Reading the interface of a minibinder for a DUF4440 protein

The starting design is a helical minibinder of 94 residues that rests mainly its second and third helices against a bacterial DUF4440 domain-containing protein.

Target: MKATHTKQAIREAMDHLIDRATNFDIEALDTIYHEDFHTTLIMPDSTVQTFNKIEFKAHFAKQAEEGKTQLNTWAEWHDYHILGDSAVCVLSRKHSGMNGEEMKLLCNIELRFEDGRWQVLREQIFLRPLTEA

Starting binder: MSKAEELIELLRKQANKRNPTRFLYALAGFILDKMRAKGDEAGREFLNKVAELVREKDPKEKEKALDEIKKIIKDFDEETLDYFLEAYERIARR

Backbone model:
């Protein structure tokens, strides 16, 4: 049995999220995202969009109808922090389907251990044009 | 049959399929995009009701959800209804 409250366990949970989300597995996302899930996207011009769990799954489903067979799977990991049944993961991602413009994403992901598994509770995603590399 | 009635009949068809989840959530994504661009609260209600329709298993409750959607969309203009009918057809071709 693997230890459940380690950086490795958080990484495995995040790898699972990325794998299922980039393949548009809407039903898997239903178990990965907490029922109270909320995401905040901060655009380069500082405008803000928010999505609850239903809205975010709808967003992924629409992209599957419009997009390619798989989203960009690239990730660069910066930090993991665990405190009790809460964790924060900071990573960078790439996204090429939003508005048709390629973007670099800085993601702050909050997880909660509940029902025997780590679930994604909140995301804060800062979008930047790739030209800011 | 009006475009609103046509859309309701198409939604009923999809809601009664064995696995409606991906289709109806994809349509909800088109609703989200259209309504966010306009800031339209009626569109947000439409999106939420389609999501409820996805989760509903009881045929009687499905019909209640469809009746509520009908009330919401009957006041949509023709361009909006055409947008949703076109989105439906795009998804259905997959």
């Amino acid at each position: 049995m693997k230890a459940t409250h380690t950086k490795q366990a958080i990484r495995e949970a995040m790898d699972h999220l990325i794998d299922r989300a980039t393949n548009f597995d809407i039903e898997a996302l239903d178990t990965i995202y907490h029922e109270d899930f909320h995401t905040t996207l901060i655009m380069p011009d500082s405008t803000v969009q928010t999505f609850n769990k239903i809205e975010f799954k709808a967003h992924f489903a629409k992209q599957a109808e419009e997009g390619k067979t798989q989203l960009n799977t690239w990730a660069e990991w910066h930090d993991y922090h665990i405190l009790g049944d809460s964790a924060v993961c900071v990573l960078s991602r790439k996204h090429s389907g939003m508005n048709g413009e390629e973007m670099k994403l800085l993601c702050n992901i909050e997880l909660r251990f509940e029902d025997g598994r780590w679930q994604v509770l909140r995301e804060q995603i800062f979008l930047r044009p790739l030209t800011e590399a | 049959m009006s475009k609103a009635e046509e859309l309701i009949e198409l939604l009923r068809k999809q809601a009664n399929k064995r696995n409606p989840t991906r289709f109806l959530y994809a349509l909800a994504g088109f609703i989200l995009d259209k309504m966010r661009a306009k800031g339209d609260e009626a569109g947000r209600e439409f999106l939420n009701k389609v999501a409820e329709l996805v989760r509903e298993k009881d045929p009687k409750e499905k019909e209640k959800a469809l009746d509520e959607i009908k009330k919401i969309i009957k006041d949509f203009d023709e361009e909006t209804l055409d947008y949703f009918l076109e989105a439906y057809e795009r998804i259905a071709r997959r």

Binder Y25, A26 and L47 lie against the target helix running through I54, K57, A58 and A61. Around them, binder R22 forms a salt bridge with target E65, D33 with target K62, and R36 and R44 with target E55. All structures and outcomes here are computed predictions, not laboratory measurements. Each mutant is made from, and compared with, the baseline, meaning the best design so far.

Problem. Binder G29, in helix 2, grazes target A58 and K62. What does G29Q do?

Solution. It is predicted to impair binding, and the model finds no reliable pose. There may be too little room for glutamine so close to the target helix.

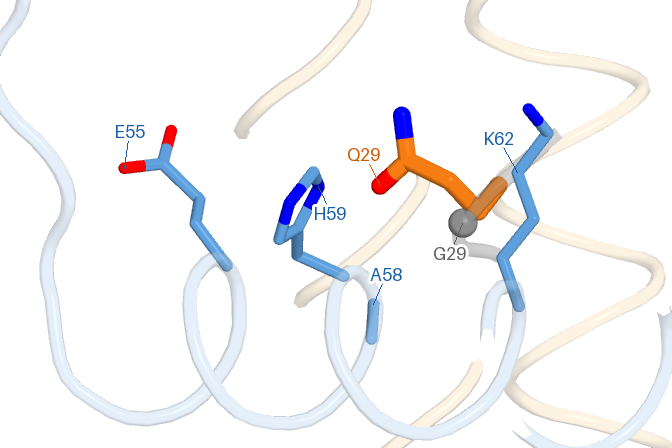
G29Q near target E55, A58, H59 and K62, with the old side chain gray, the new one orange and target residues blue. In every panel, a dashed line is a polar contact in that particular model; the text counts only contacts that most of the models share.

Problem. Binder Y83, in helix 5, has no consistent target contact. Does Y83A matter?

Solution. This mutant is far superior by the score and becomes the baseline. Alanine makes no consistent contact either, so contacts do not explain the gain; altered packing within the binder is one possibility.

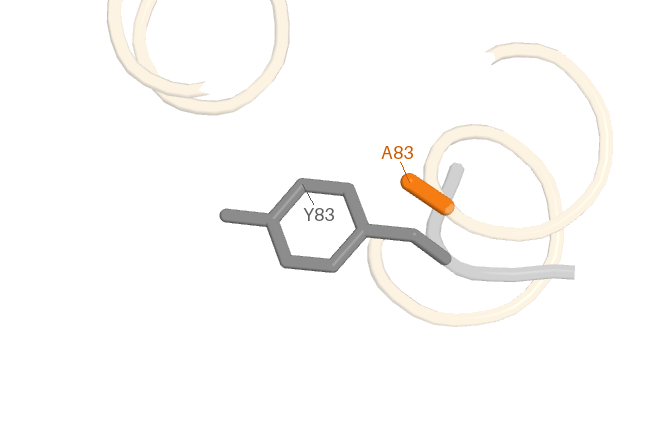
Y83A, with no target residue close enough to draw.

Problem. Binder Y25, in helix 2, lies against target K57 and A58 and hydrogen-bonds to K57. How does Y25M fare?

Solution. It is inferior by the score. Methionine keeps only the A58 contact, and binder T21 loses touch with target I26. The tyrosine's ring and hydroxyl probably both help hold K57.

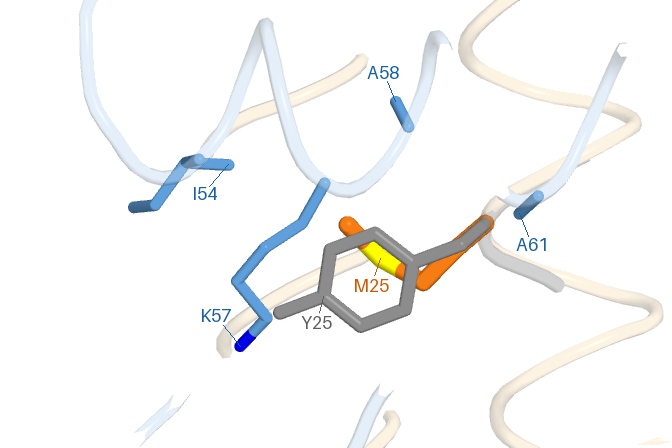
Y25M beside target I54, K57, A58 and A61.

Problem. Binder Y25 holds target K57 and A58, while I91 in helix 5 touches target E65. What follows from Y25V with I91N?

Solution. The pair is predicted to impair binding severely, leaving no dependable pose. Valine lacks tyrosine's reach and asparagine is more polar than isoleucine, but their effects cannot be separated.

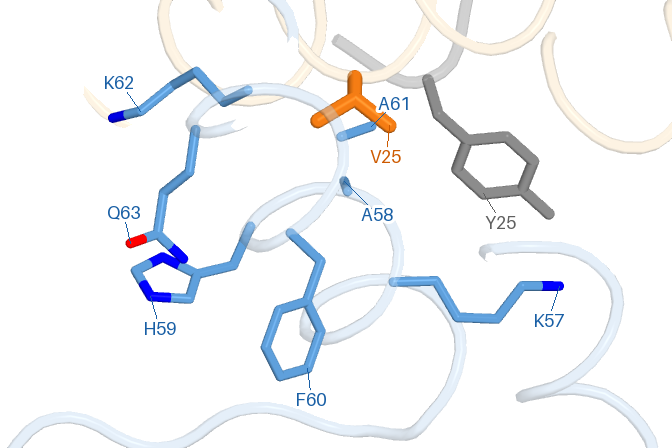
Y25V laid onto the earlier pose, near target K57 through Q63.

Problem. Binder F30, in helix 2, leans on target K62. What happens with F30M?

Solution. The score is about level, and F30 stays. Methionine also leans on K62, although binder T21 loses its hydrogen bond to target E27. Either greasy side chain seems able to cover the lysine's carbon stem.

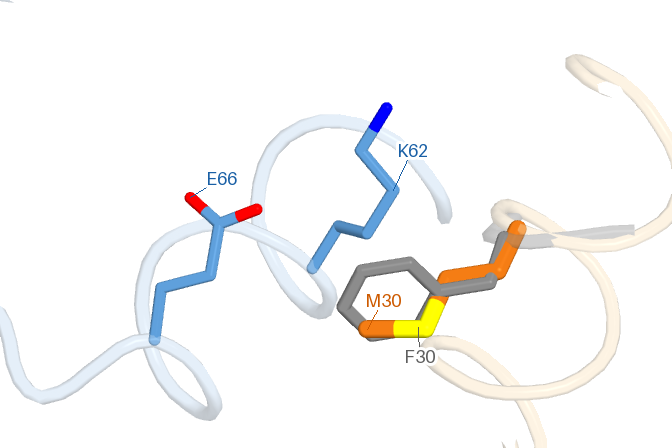
F30M beside target K62 and E66.

Problem. Binder R55, in helix 3, makes no lasting target contact. What does R55K change?

Solution. It is predicted to improve binding and is carried forward. Lysine forms a salt bridge with target D30, and binder Y25 gains contact with target I26. The charge is unchanged, so the shorter side chain probably positions it better.

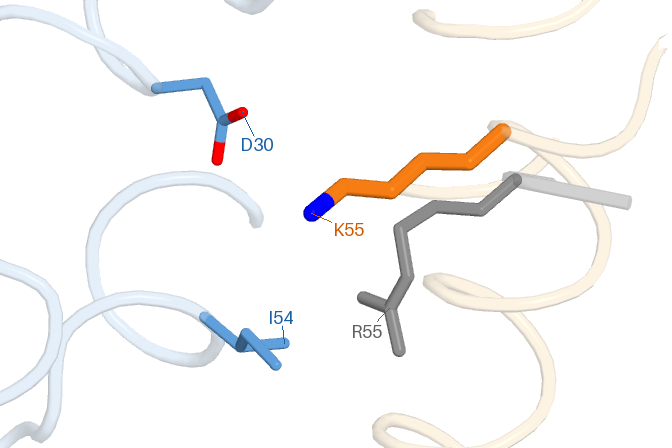
R55K near target D30 and I54.

Problem. Binder L47, in helix 3, nestles against target I54, E55 and A58. How does L47K compare?

Solution. The mutant is far inferior by the score, with no trustworthy pose. Despite the nearby glutamate, this largely nonpolar patch probably cannot accommodate a buried charge.

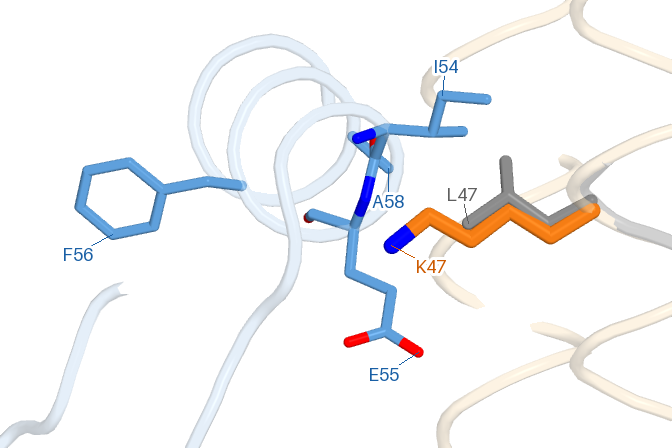
L47K laid onto the earlier pose, near target I54, E55, F56 and A58.

Problem. Binder D33, in helix 2, forms a salt bridge with target K62. What is the effect of D33L?

Solution. It is predicted to impair binding greatly, and no clear pose emerges. Leucine cannot pair with the lysine's charge, which likely removes an anchor.

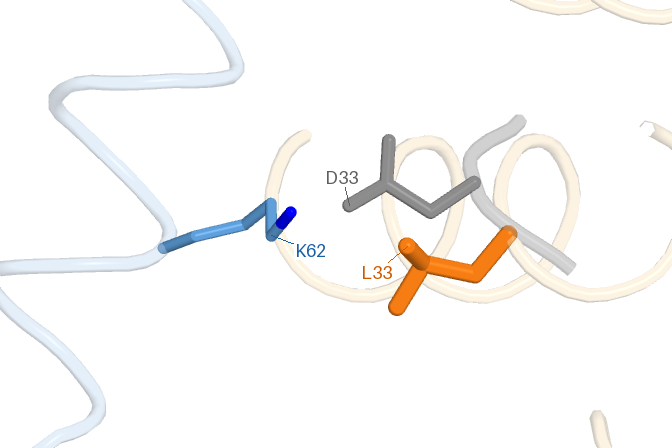
D33L laid onto the earlier pose, beside target K62.

Problem. In helix 2, binder F23 brushes target E65 and L32 rests on target E55. What do F23A and L32F do together?

Solution. The result is inferior by the score. Both new residues keep the old contacts. Binder R22 gains target I26 and a salt bridge to E65, and binder R44 settles against target E55. However, binder T21 loses target I26 and E27, and R22 loses its hydrogen bond to the target F24 backbone. Those losses may outweigh the gains, though neither replacement can be singled out.

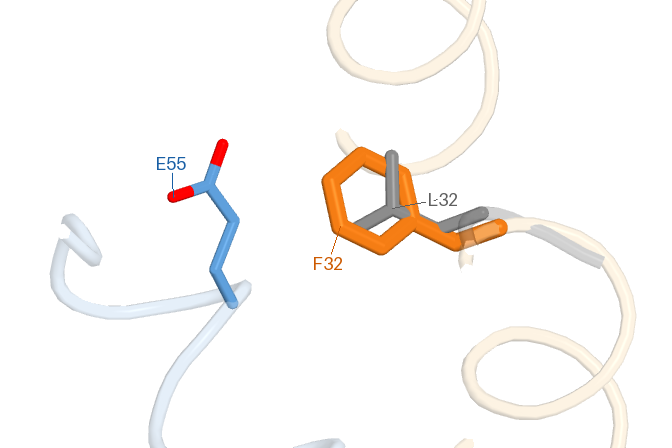
L32F beside target E55.

Problem. Binder Y25 touches target I26, K57 and A58, and its neighbor A26 meets target A61 and E65. How do Y25D and A26Q fare?

Solution. Together they are predicted to impair binding sharply, and the pose becomes uncertain. Losing the ring, crowding the alanine's place, or both could be responsible.

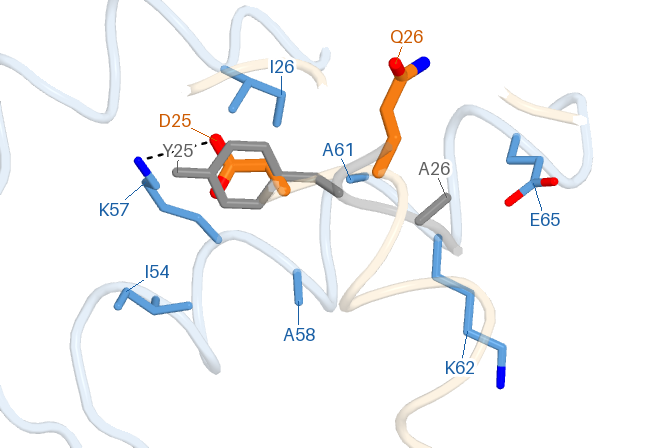
Y25D and A26Q among target I26, I54, K57, A58, A61, K62 and E65.

Problem. Binder R36, in helix 2, forms a salt bridge with target E55. What comes of R36Y?

Solution. By the score it is far inferior. The binder adopts a different pose, with the tyrosine against target L106. An uncharged ring apparently suits the original site poorly.

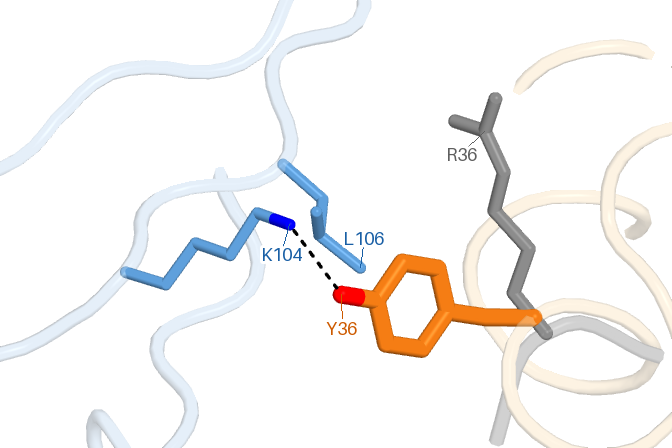
R36Y near target K104 and L106, with the old binder laid onto the new pose.

Problem. Binder L32 rests on target E55, and R36 pairs with its charge. What about L32F with R36K?

Solution. This mutant is superior by the score, and both replacements join the baseline. Phenylalanine still covers E55, while lysine gives up the salt bridge and only skims target T50. That bridge is evidently dispensable here. The ring may cover E55 better, but neither replacement is tested alone.

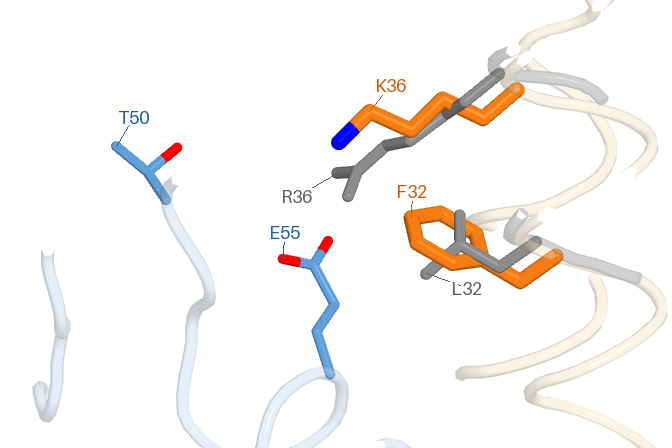
L32F and R36K near target T50 and E55.

Problem. Binder D75, in helix 4, has no regular target contact. What does the charge reversal D75K do?

Solution. Predicted binding is essentially unchanged, and D75 is kept. Lysine finds no partner on the target either, consistent with a position outside the interface.

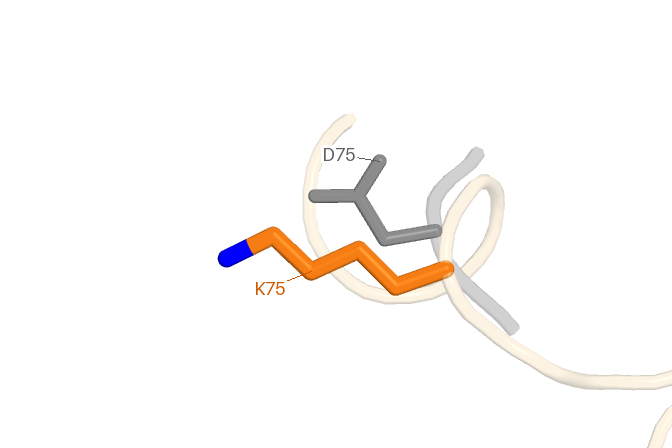
D75K, with no target residue near enough to show.

Problem. Binder M35, in helix 2, also lacks a consistent target contact. How does M35E turn out?

Solution. It is predicted to impair binding heavily. Glutamate has no consistent contact either, so the interface offers no explanation. The methionine may support the binder's own fold.

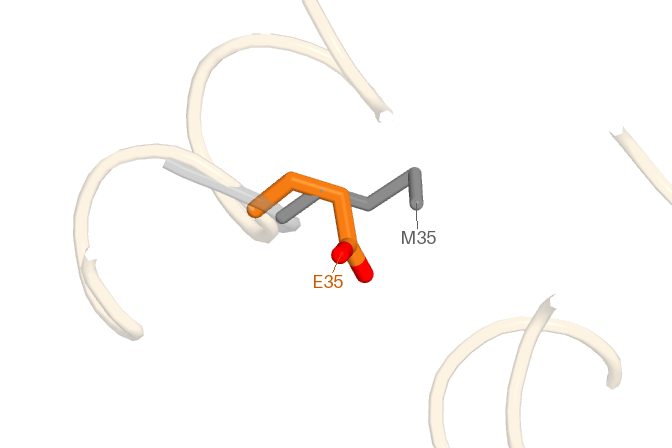
M35E, with no target residue within drawing range.

Problem. Binder D33 still pairs with target K62. What happens with D33K?

Solution. The mutant proves far inferior by the score. The new lysine touches K62, bringing two positive charges together, and binder R22 loses target A64. Taken with D33L, this suggests the position needs its negative charge.

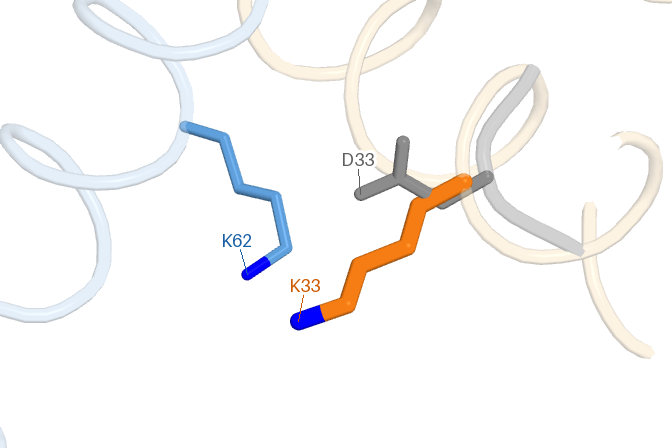
D33K beside target K62.

Problem. Binder K55 forms a salt bridge with target D30. How does K55M compare?

Solution. The replacement is predicted to impair binding markedly, with no convincing pose. Methionine has similar length but no charge. Since arginine also scores below lysine, both charge and its placement seem to count.

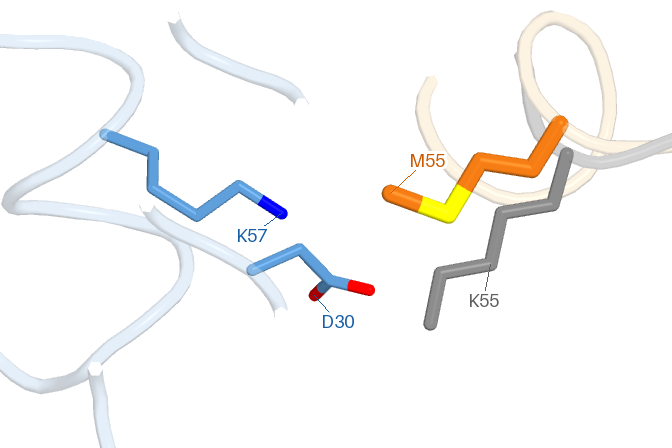
K55M laid onto the earlier pose, near target D30 and K57.

Problem. Binder L47 sits against target I54, E55 and A58. What does L47F do there?

Solution. It is far inferior by the score and yields no reliable pose. Phenylalanine is nonpolar but bulkier, so this patch probably selects for shape as well as greasiness.

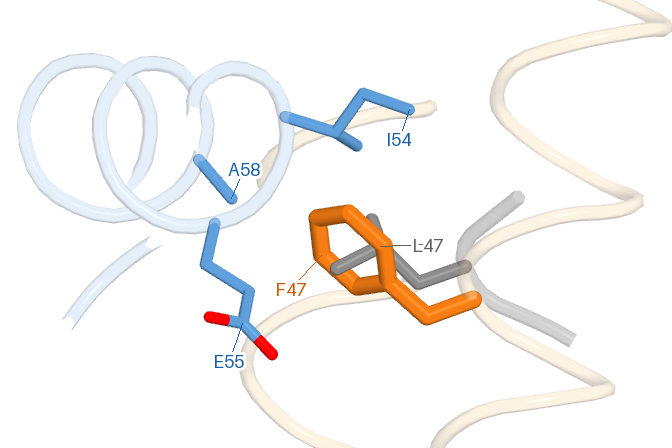
L47F beside target I54, E55 and A58.

Problem. Binder K36 makes only glancing contact with target T50. What follows from K36F?

Solution. This is predicted to impair binding substantially. The ring finds no lasting contact. Binder D33 presses closer to target K62, but binder T21 loses target E27 and binder Y25 loses target I26. As with R36Y, a positive, flexible side chain seems preferable to a ring, even without a salt bridge.

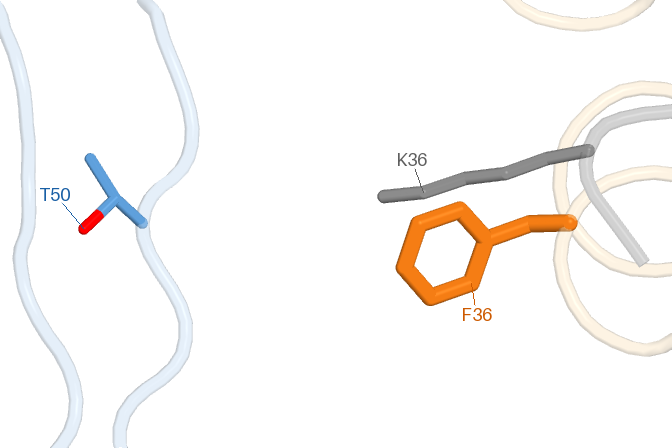
K36F near target T50.

Problem. Binder L7, in helix 1, has no consistent target contact, while R44, in helix 3, forms a salt bridge with target E55. What do L7A and R44D do?

Solution. The score hardly moves, and neither is kept. Alanine remains out of contact, aspartate puts a like charge near E55, and binder L47 loses target A58. The contacts do not explain this tolerance; the bridge may matter little, or L7A may offset its loss.

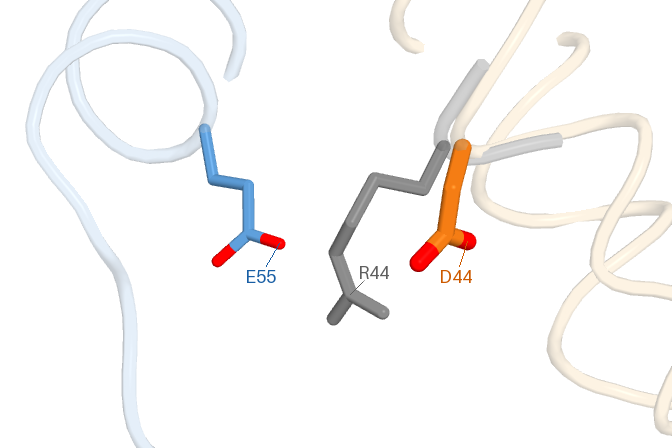
R44D beside target E55.

The best design carries Y83A, R55K, L32F and R36K. It is far superior to the start by the score, and its predicted interface is confident.

Final binder: MSKAEELIELLRKQANKRNPTRFLYALAGFIFDKMKAKGDEAGREFLNKVAELVKEKDPKEKEKALDEIKKIIKDFDEETLDAFLEAYERIARR

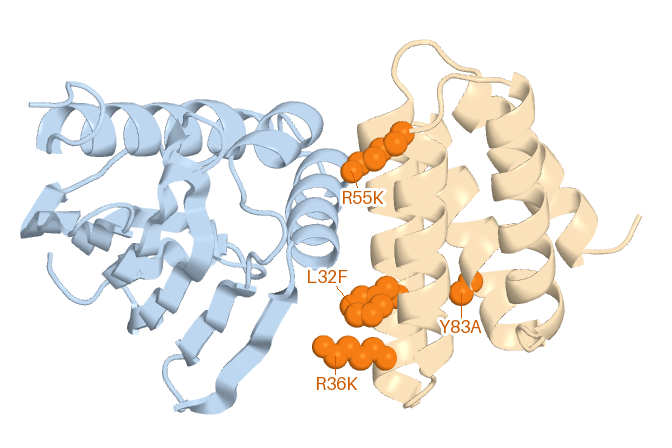
The final complex, with the target pale blue, the binder pale orange and side chains that differ from the start as orange spheres.

The predictions favor a close-fitting center on the target helix. Binder position 25 suits tyrosine, covering target I26, K57 and A58 and hydrogen-bonding to K57. Position 47 suits leucine against target I54, E55 and A58, rather than a charge or a ring. Small residues appear to suit binder positions 26 and 29, though 26 is changed only in a pair. Binder F30 and F32 cover target K62 and E55, with methionine tolerated at 30. Binder T21 and R22 add hydrogen bonds to target E27 and the F24 backbone.

Around this center, the predictions favor two charge pairs, binder D33 with target K62 and binder K55 with target D30, while the salt bridges to target E55 look less important. They favor avoiding aromatic rings at binder position 36 and glutamate at 35. They also favor alanine over tyrosine at binder position 83, a reminder that residues with no steady target contact can strongly affect predicted binding.